# Side chains at the interface of a minibinder and a bacterial nucleoid-associated protein

The target is the bacterial nucleoid-associated protein HMPREF9465_02344.

Target sequence: MRGFGGGMGGLMAQAQKMQAKIAKVQEEIAAMEVAGESGGGAVKVVITGKHECKSVVIDPSVVDPEDVEMLQDLIQLAFNSAQTRLSEISEERMRKEVPLPPGMKLPF

Starting minibinder: SNPFAELISPEMILDGGGLLVIMTIVRLIENGEVDLTSEELDLFVEFLEENIEIFKNDKSPKGQRALRVLRKALKLMKEAKREAEEEERRRNQ

Co-folded model of the target and the binder:
């Protein structure tokens, strides 16, 4: 295997290959869309892998002008659910595609 | 003209991918799978020190993550450099 037992040139070649694999996975993650839900599906938030909010869908049954706090909580929960799911999918894909040193946790 | 800085930008370090590359380089050096000269190891140490300076006042979670990893890498590389210098000194006696 090129890079093993080598000097600086071998190290840089191996690092460039690893960087290319990481960049590809990051690009794939950035293109993903991930949904989060709350209130039994009454609120659904879709975010991209770039953390952009693509859509918010709210069932009118949870829209009550006299209880705006509940709606705010449901939106926050749906968004946080989407972010948690994105983080889990991102970590799983990175571990699958990029070899990590044994026992090393991802730095994110 | 630091080749590590040309390979790994502060943006890559902040995004996390650069940190994975840095820790892989550290592991290869520690395991003896790559044999760097003292000068080449100095370049890697300088690269780590420069990026620590860049992020030292970054209070964001990603900036703090970068600092933790960069500082650990620096500590390990300074230990590796001391061990290499001690072995060279012993051989020259």
């Amino acid at each position: 295997m090129r890079g093993f037992g080598g000097g600086m040139g071998g190290l840089m070649a191996q690092a460039q290959k690893m960087q290319a694999k990481i960049a590809k996975v990051q690009e794939e993650i950035a293109a993903m869309e991930v949904a989060g839900e709350s209130g039994g599906g009454a609120v659904k938030v879709v975010i991209t892998g770039k953390h952009e909010c693509k859509s918010v869908v709210i069932d009118p049954s949870v829209v009550d002008p006299e209880d705006v706090e509940m709606l705010q909580d449901l939106i926050q929960l749906a968004f946080n659910s989407a972010q948690t799911r994105l983080s889990e999918i991102s970590e799983e894909r990175m571990r699958k595609e990029v070899p990590l040193p044994p026992g090393m946790k991802l730095p994110f | 003209s630091n080749p590590f800085a040309e390979l790994i930008s502060p943006e890559m370090i902040l995004d996390g991918g650069g940190l994975l590359v840095i820790m892989t380089i550290v592991r290869l050096i520690e395991n003896g799978e790559v044999d760097l000269t003292s000068e080449e190891l100095d370049l890697f140490v300088e690269f780590l020190e420069e990026n620590i300076e860049i992020f030292k006042n970054d209070k964001s979670p990603k900036g703090q993550r970068a600092l933790r990893v960069l500082r650990k890498a620096l500590k390990l590389m300074k230990e590796a450099k001391r061990e290499a210098e001690e072995e060279e000194r012993r051989r020259n006696q």

Every structure and effect on binding here is a model's prediction, presumably a reasonable guess, and none has been measured.

## Helix 3 and its neighbours

We begin with R27D/L28M, both in the binder's helix 3, and this variant is a better predicted binder. D27 still rests on target P101, though it gives up arginine's hydrogen bond to the P102 backbone. Where leucine only grazed target L11 and Q14, methionine settles against both, perhaps thanks to its longer, flexible chain. We cannot divide the credit, and both replacements enter the running best.

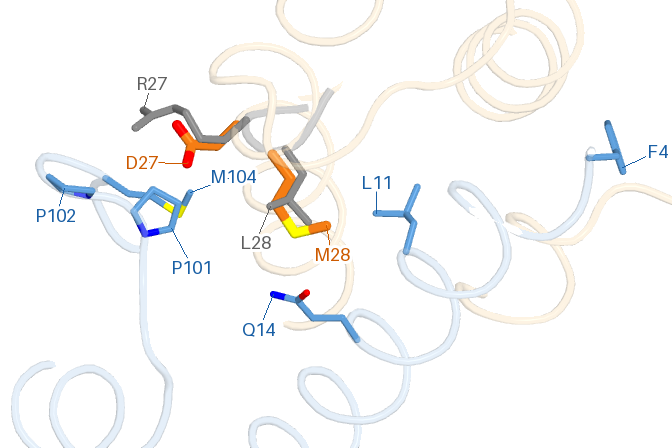
R27D/L28M near target L11, Q14, P101 and P102, with old side chains gray, new ones orange and target residues blue. Only one of the repeated predictions is pictured each time, with dashes for its possible hydrogen bonds; the text counts only contacts that most of the models share.

V21P/M23V, in the same helix, scores far below the running best. Position 21 trades target A15 for M18, while V23 keeps target M104 and adds P107. Nearby, binder L20 loses target M94 and P107. Proline lacks the backbone NH that a helix needs, so distortion is a plausible cause, though valine may contribute.

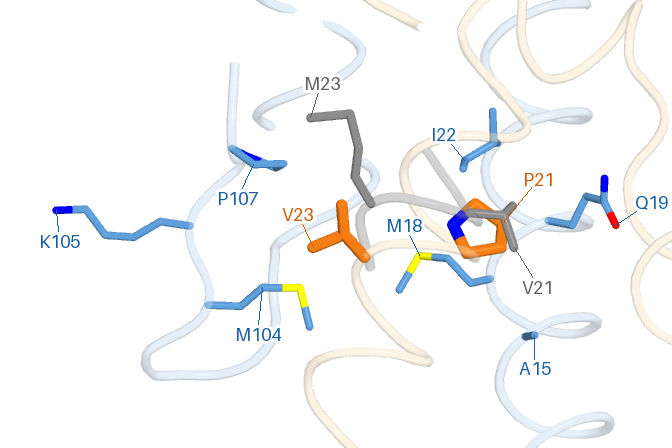
V21P/M23V with target A15, M18, Q19, M104 and P107.

M28F/R65Y is predicted to be neutral, so we keep neither. Phenylalanine covers target L11 and Q14 as methionine did. Over in helix 5, tyrosine stays against target P107 but hydrogen-bonds to the backbone of K105, where arginine bonded to that of P107.

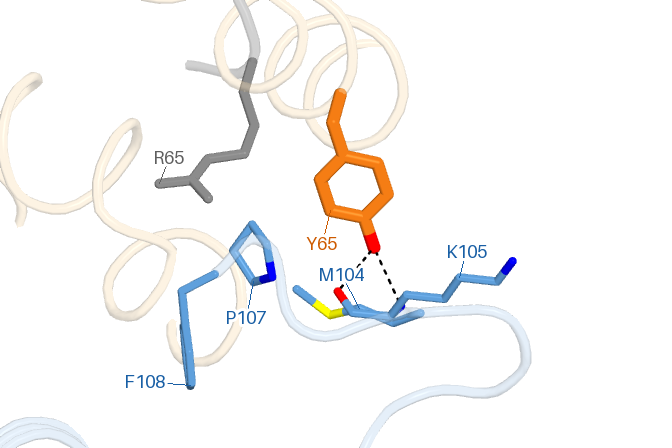
R65Y beside target K105 and P107.

With M23I/M28K, the score is again about level, and the running best stands. Isoleucine preserves the contact with target M104. Lysine exchanges packing on target L11 and Q14 for a hydrogen bond to Q14, suggesting that position 28 accepts polar as well as nonpolar chemistry.

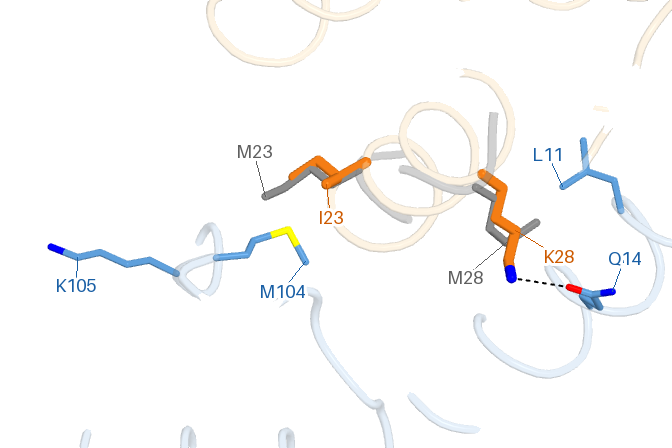
M23I/M28K with target L11, Q14 and M104.

L19V/E40W, in helices 3 and 4, is much less likely to bind, by the model. The new residues still touch target P107 and M8, respectively, but tryptophan cannot make glutamate's salt bridge to target R2. That loss, the added bulk or valine's weaker preference for helices could each matter.

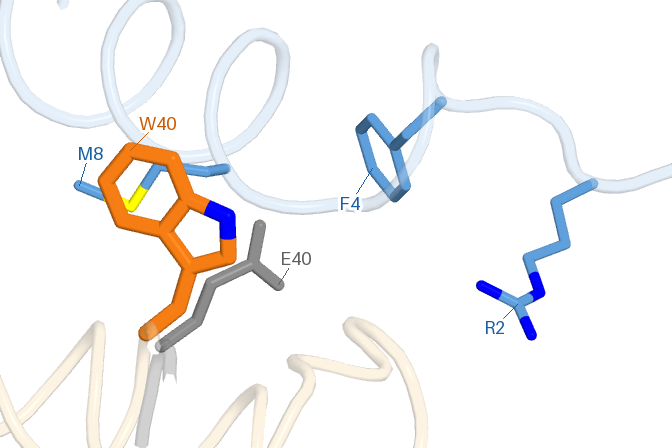
E40W beside target R2 and M8.

G17Y/V34M is inferior by the score. Glycine in helix 3 had little contact with the target, whereas tyrosine reaches I22, Q26, M94 and F108. In the loop after that helix, position 34 keeps target L11 and swaps G7 for Q14. The extra packing does not explain the decline, and we leave both behind.

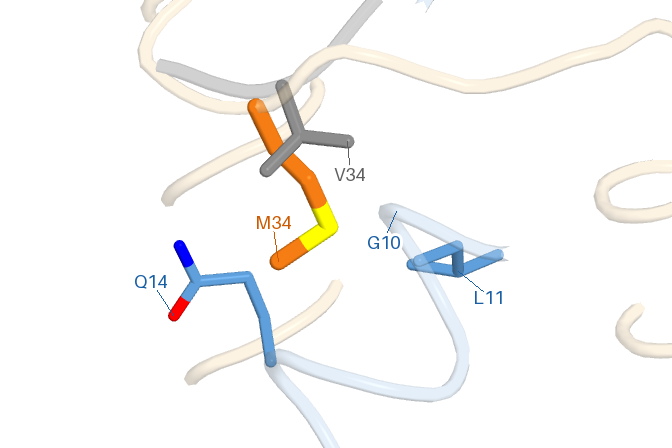
V34M near target L11 and Q14, with the old binder laid onto the new pose.

## Helix 3 between the target's helix and tail

L20K/M28Q is predicted to be strongly deleterious. Binder L20 sits among target I22, M94, L106, P107 and F108, a nonpolar cluster. Lysine abandons these for L100 and a hydrogen bond to the V98 backbone. Q28 keeps target L11 and hydrogen-bonds to Q14. Since position 28 has tolerated a polar residue, the charge at 20 is the likelier culprit.

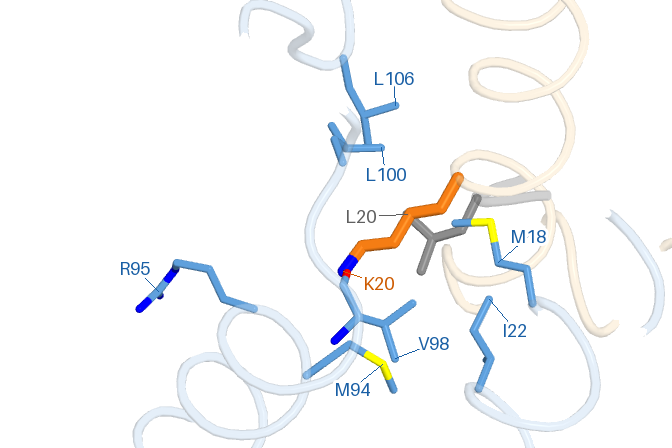
L20K among target I22, M94, V98, L100 and L106.

Next comes V21L/T24I, which is superior by the score. Leucine retains target A15 and Q19 and extends to M18 and I22. Isoleucine, replacing threonine's hydroxyl with more hydrocarbon, holds target M18 and adds V98. Fuller coverage of this largely nonpolar surface probably helps, and we carry the pair forward.

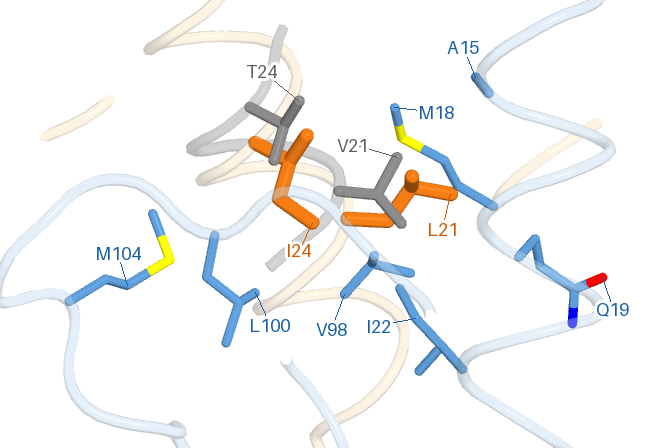
V21L/T24I with target A15, M18, Q19, I22 and V98.

D15N/L21Q makes little predicted difference and is not adopted. In helix 2, residue 15 goes from brushing target Q26 to bonding with it through the binder's backbone. Q21 replaces leucine's packing with hydrogen bonds to target Q19 and the A15 backbone. Well-placed polar contacts may compensate for lost packing here.

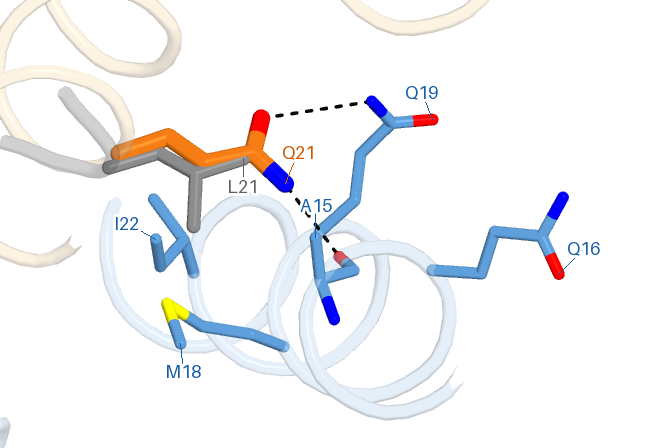
L21Q beside target A15, M18, Q19 and I22.

L20E/I25L is a far poorer predicted binder. Glutamate keeps target L100 and L106 but loses I22, M94, P107 and F108. L25 holds target L11 and gains A15. As with lysine, the likely problem is a charge in a greasy site, where shedding water is costly.

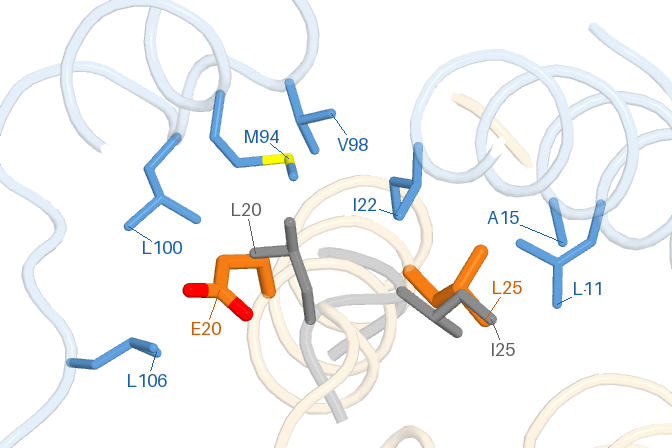
L20E/I25L with target L11, A15, I22, M94, L100 and L106.

L21V/M23V scores below the running best. Back at valine, position 21 loses target A15, M18 and I22, keeping only Q19, while V23 still meets target M104. Valine offers neither leucine's reach nor glutamine's hydrogen bonds, which may explain the drop, although M23V is never tested alone.

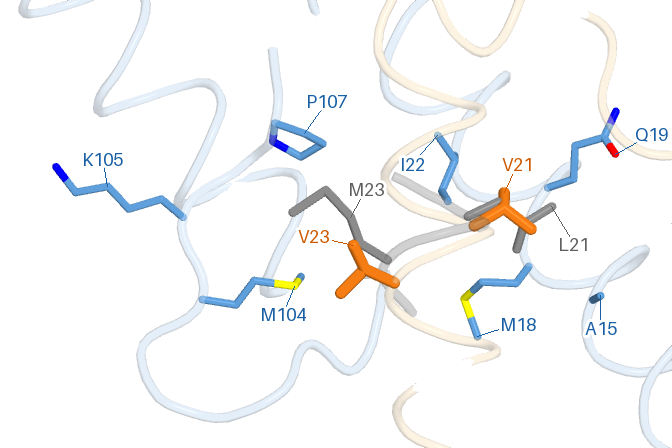
L21V/M23V with target A15, M18, Q19, I22 and M104.

L20P/R65K is less likely to bind, by the model. Of leucine's partners on the target, proline retains just P107, and it may also strain helix 3. Lysine loses arginine's hydrogen bond to the P107 backbone and hardly reaches that residue. The vacated nonpolar site seems the larger problem.

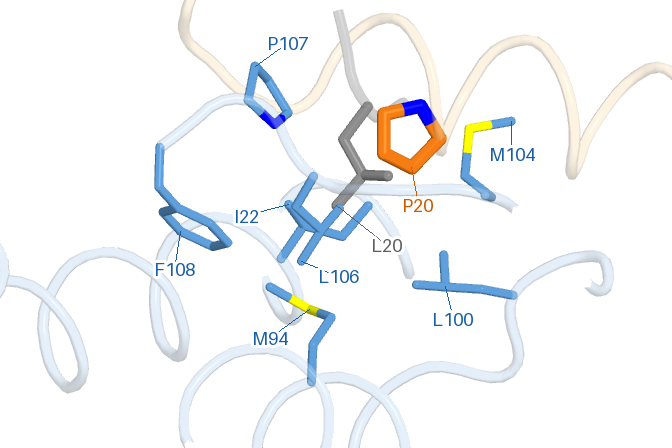
L20P among target I22, M94, L100, L106 and P107.

## Around the rim and back to the tail

M28F/E40Q comes out even by the score, leaving the running best unchanged. This time phenylalanine moves from target L11 to target F4 and M18, and glutamine lies against target M8 as glutamate did. A negative charge at 40 appears dispensable in this design.

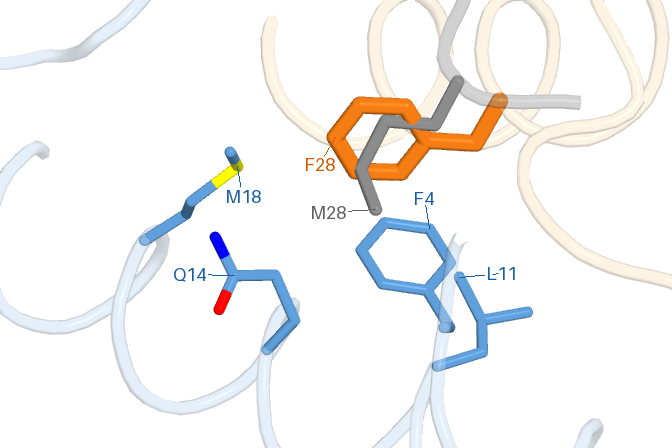
M28F near target F4, L11 and M18.

N31K/Q93N is predicted to be beneficial. Asparagine 31, late in helix 3, had no lasting contact, and lysine only skims target P102. Residue 93, the binder's C-terminus, has no stable contact in either form. The contacts do not explain the gain, but both replacements join the running best.

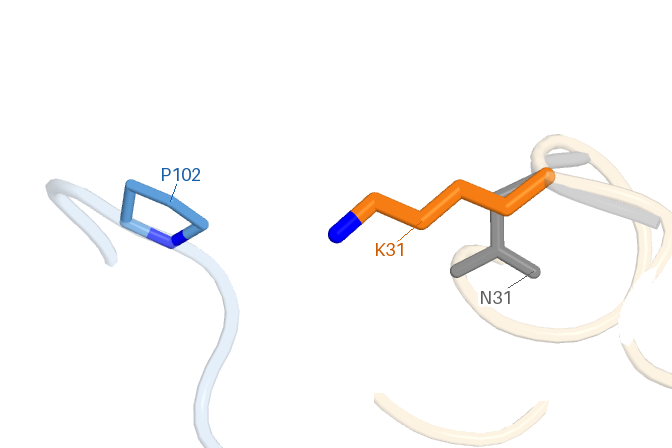
N31K near target P102.

L20F/D27R scores well below that design, a large drop. Phenylalanine keeps most of leucine's partners but loses target L100, and binder L21 and I24 slip off target I22 and V98. Arginine rests on target P101 as aspartate did, without its original hydrogen bond. The ring may fit poorly despite being nonpolar, though the restored arginine could share the blame.

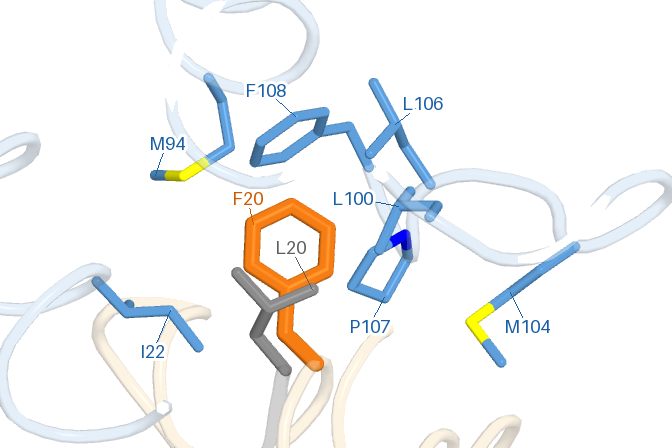
L20F among target I22, M94, L100, L106 and P107.

For D27H/R65V, the prediction is essentially unchanged, and neither is kept. Histidine maintains the contact with target P101. Valine gives up both the packing and the hydrogen bond at target P107, which suggests that binder R65 is less important than it looks.

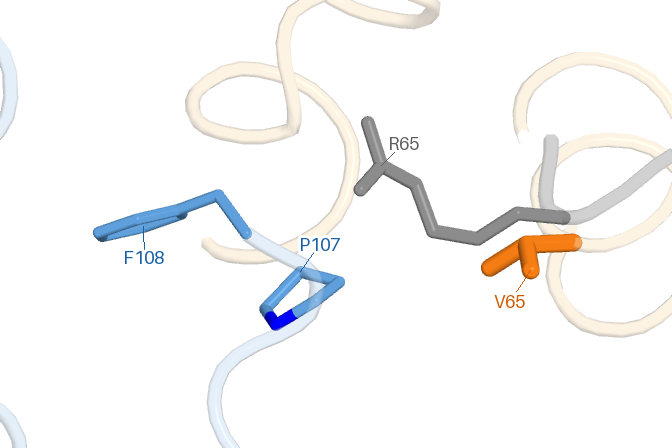
R65V near target P107 and F108.

## Helix 1 and the central contacts

L7H/E33A is far inferior by the score. In helix 1, leucine lies across target M12, A15 and Q16; the more polar histidine keeps only M12. Loop residue 33 makes no consistent contact before or after. The binder shifts, and its L20 loses target M94, so L7 may help set the position of the whole interface.

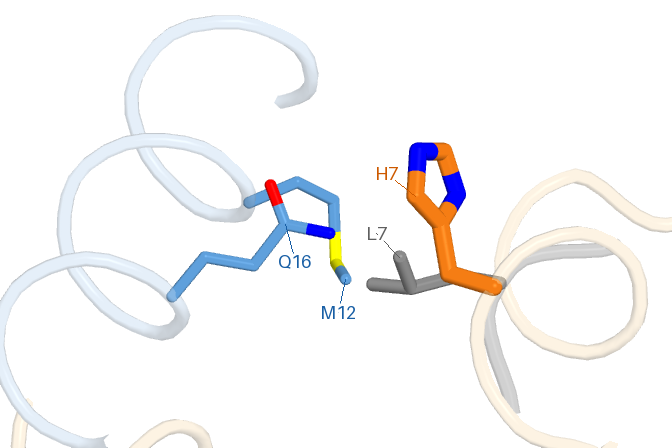
L7H beside target M12 and Q16, with the old binder laid onto the new pose.

L20A/L21F is a much poorer predicted binder. The model cannot place it on the target with confidence, so we have no new contacts to read. Both original leucines meet target I22 in the middle of the interface. Shrinking one could leave a cavity, and enlarging the other could crowd the target's helix.

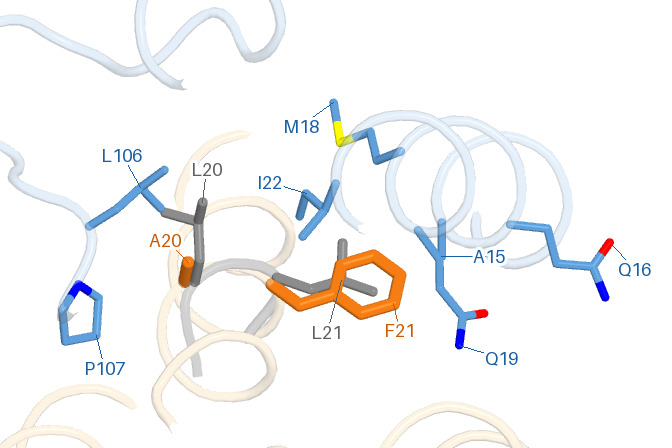
L20A/L21F with target A15, M18, Q19, I22, L106 and P107.

L7Y/E40T is predicted to be highly deleterious. Tyrosine keeps target M12 but trades A15 and Q16 for M8, which residue 40 no longer holds. The binder shifts again, and its M12, D15 and L20 lose target Q19, Q26 and M94, respectively. The same losses accompanied histidine, hinting that a ring at 7 displaces the binder.

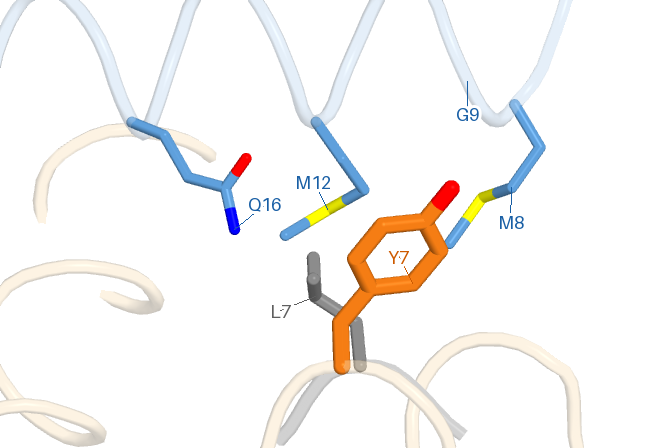
L7Y near target M8, M12 and Q16, with the old binder laid onto the new pose.

## The whole interface

The best design overall carries V21L/T24I/R27D/L28M/N31K/Q93N. It is a far better predicted binder than the starting design, and its interface is modelled with confidence.

Final sequence: SNPFAELISPEMILDGGGLLLIMIIVDMIEKGEVDLTSEELDLFVEFLEENIEIFKNDKSPKGQRALRVLRKALKLMKEAKREAEEEERRRNN

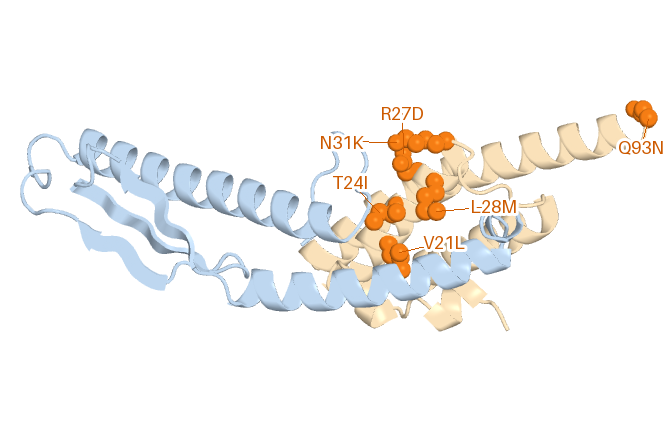
The final complex, with the target pale blue, the binder pale orange and side chains that differ from the start as orange spheres.

What does this target want? The predictions favor medium-sized aliphatic side chains at the centre, although each lesson comes from paired replacements. Binder L20 joins target I22 and M94 to L100, L106 and P107 in the tail, and every variant that replaces it fares worse. Beside it, L21 and I24 cover target A15, M18, I22 and V98, with a hydrogen-bonding glutamine apparently tolerable at 21. Binder L7 seems to steady the pose on target M12, A15 and Q16. Binder F4 and L36, never varied, add nonpolar contacts with target M8 and L11.

The rim looks more forgiving. Position 23 accepts methionine or isoleucine, 27 aspartate or histidine, 28 nonpolar residues or lysine, and 40 glutamate or glutamine, while 65 can lose its contacts altogether. The predictions argue against charge or a large change of size at 20, proline within helix 3, and rings at 7.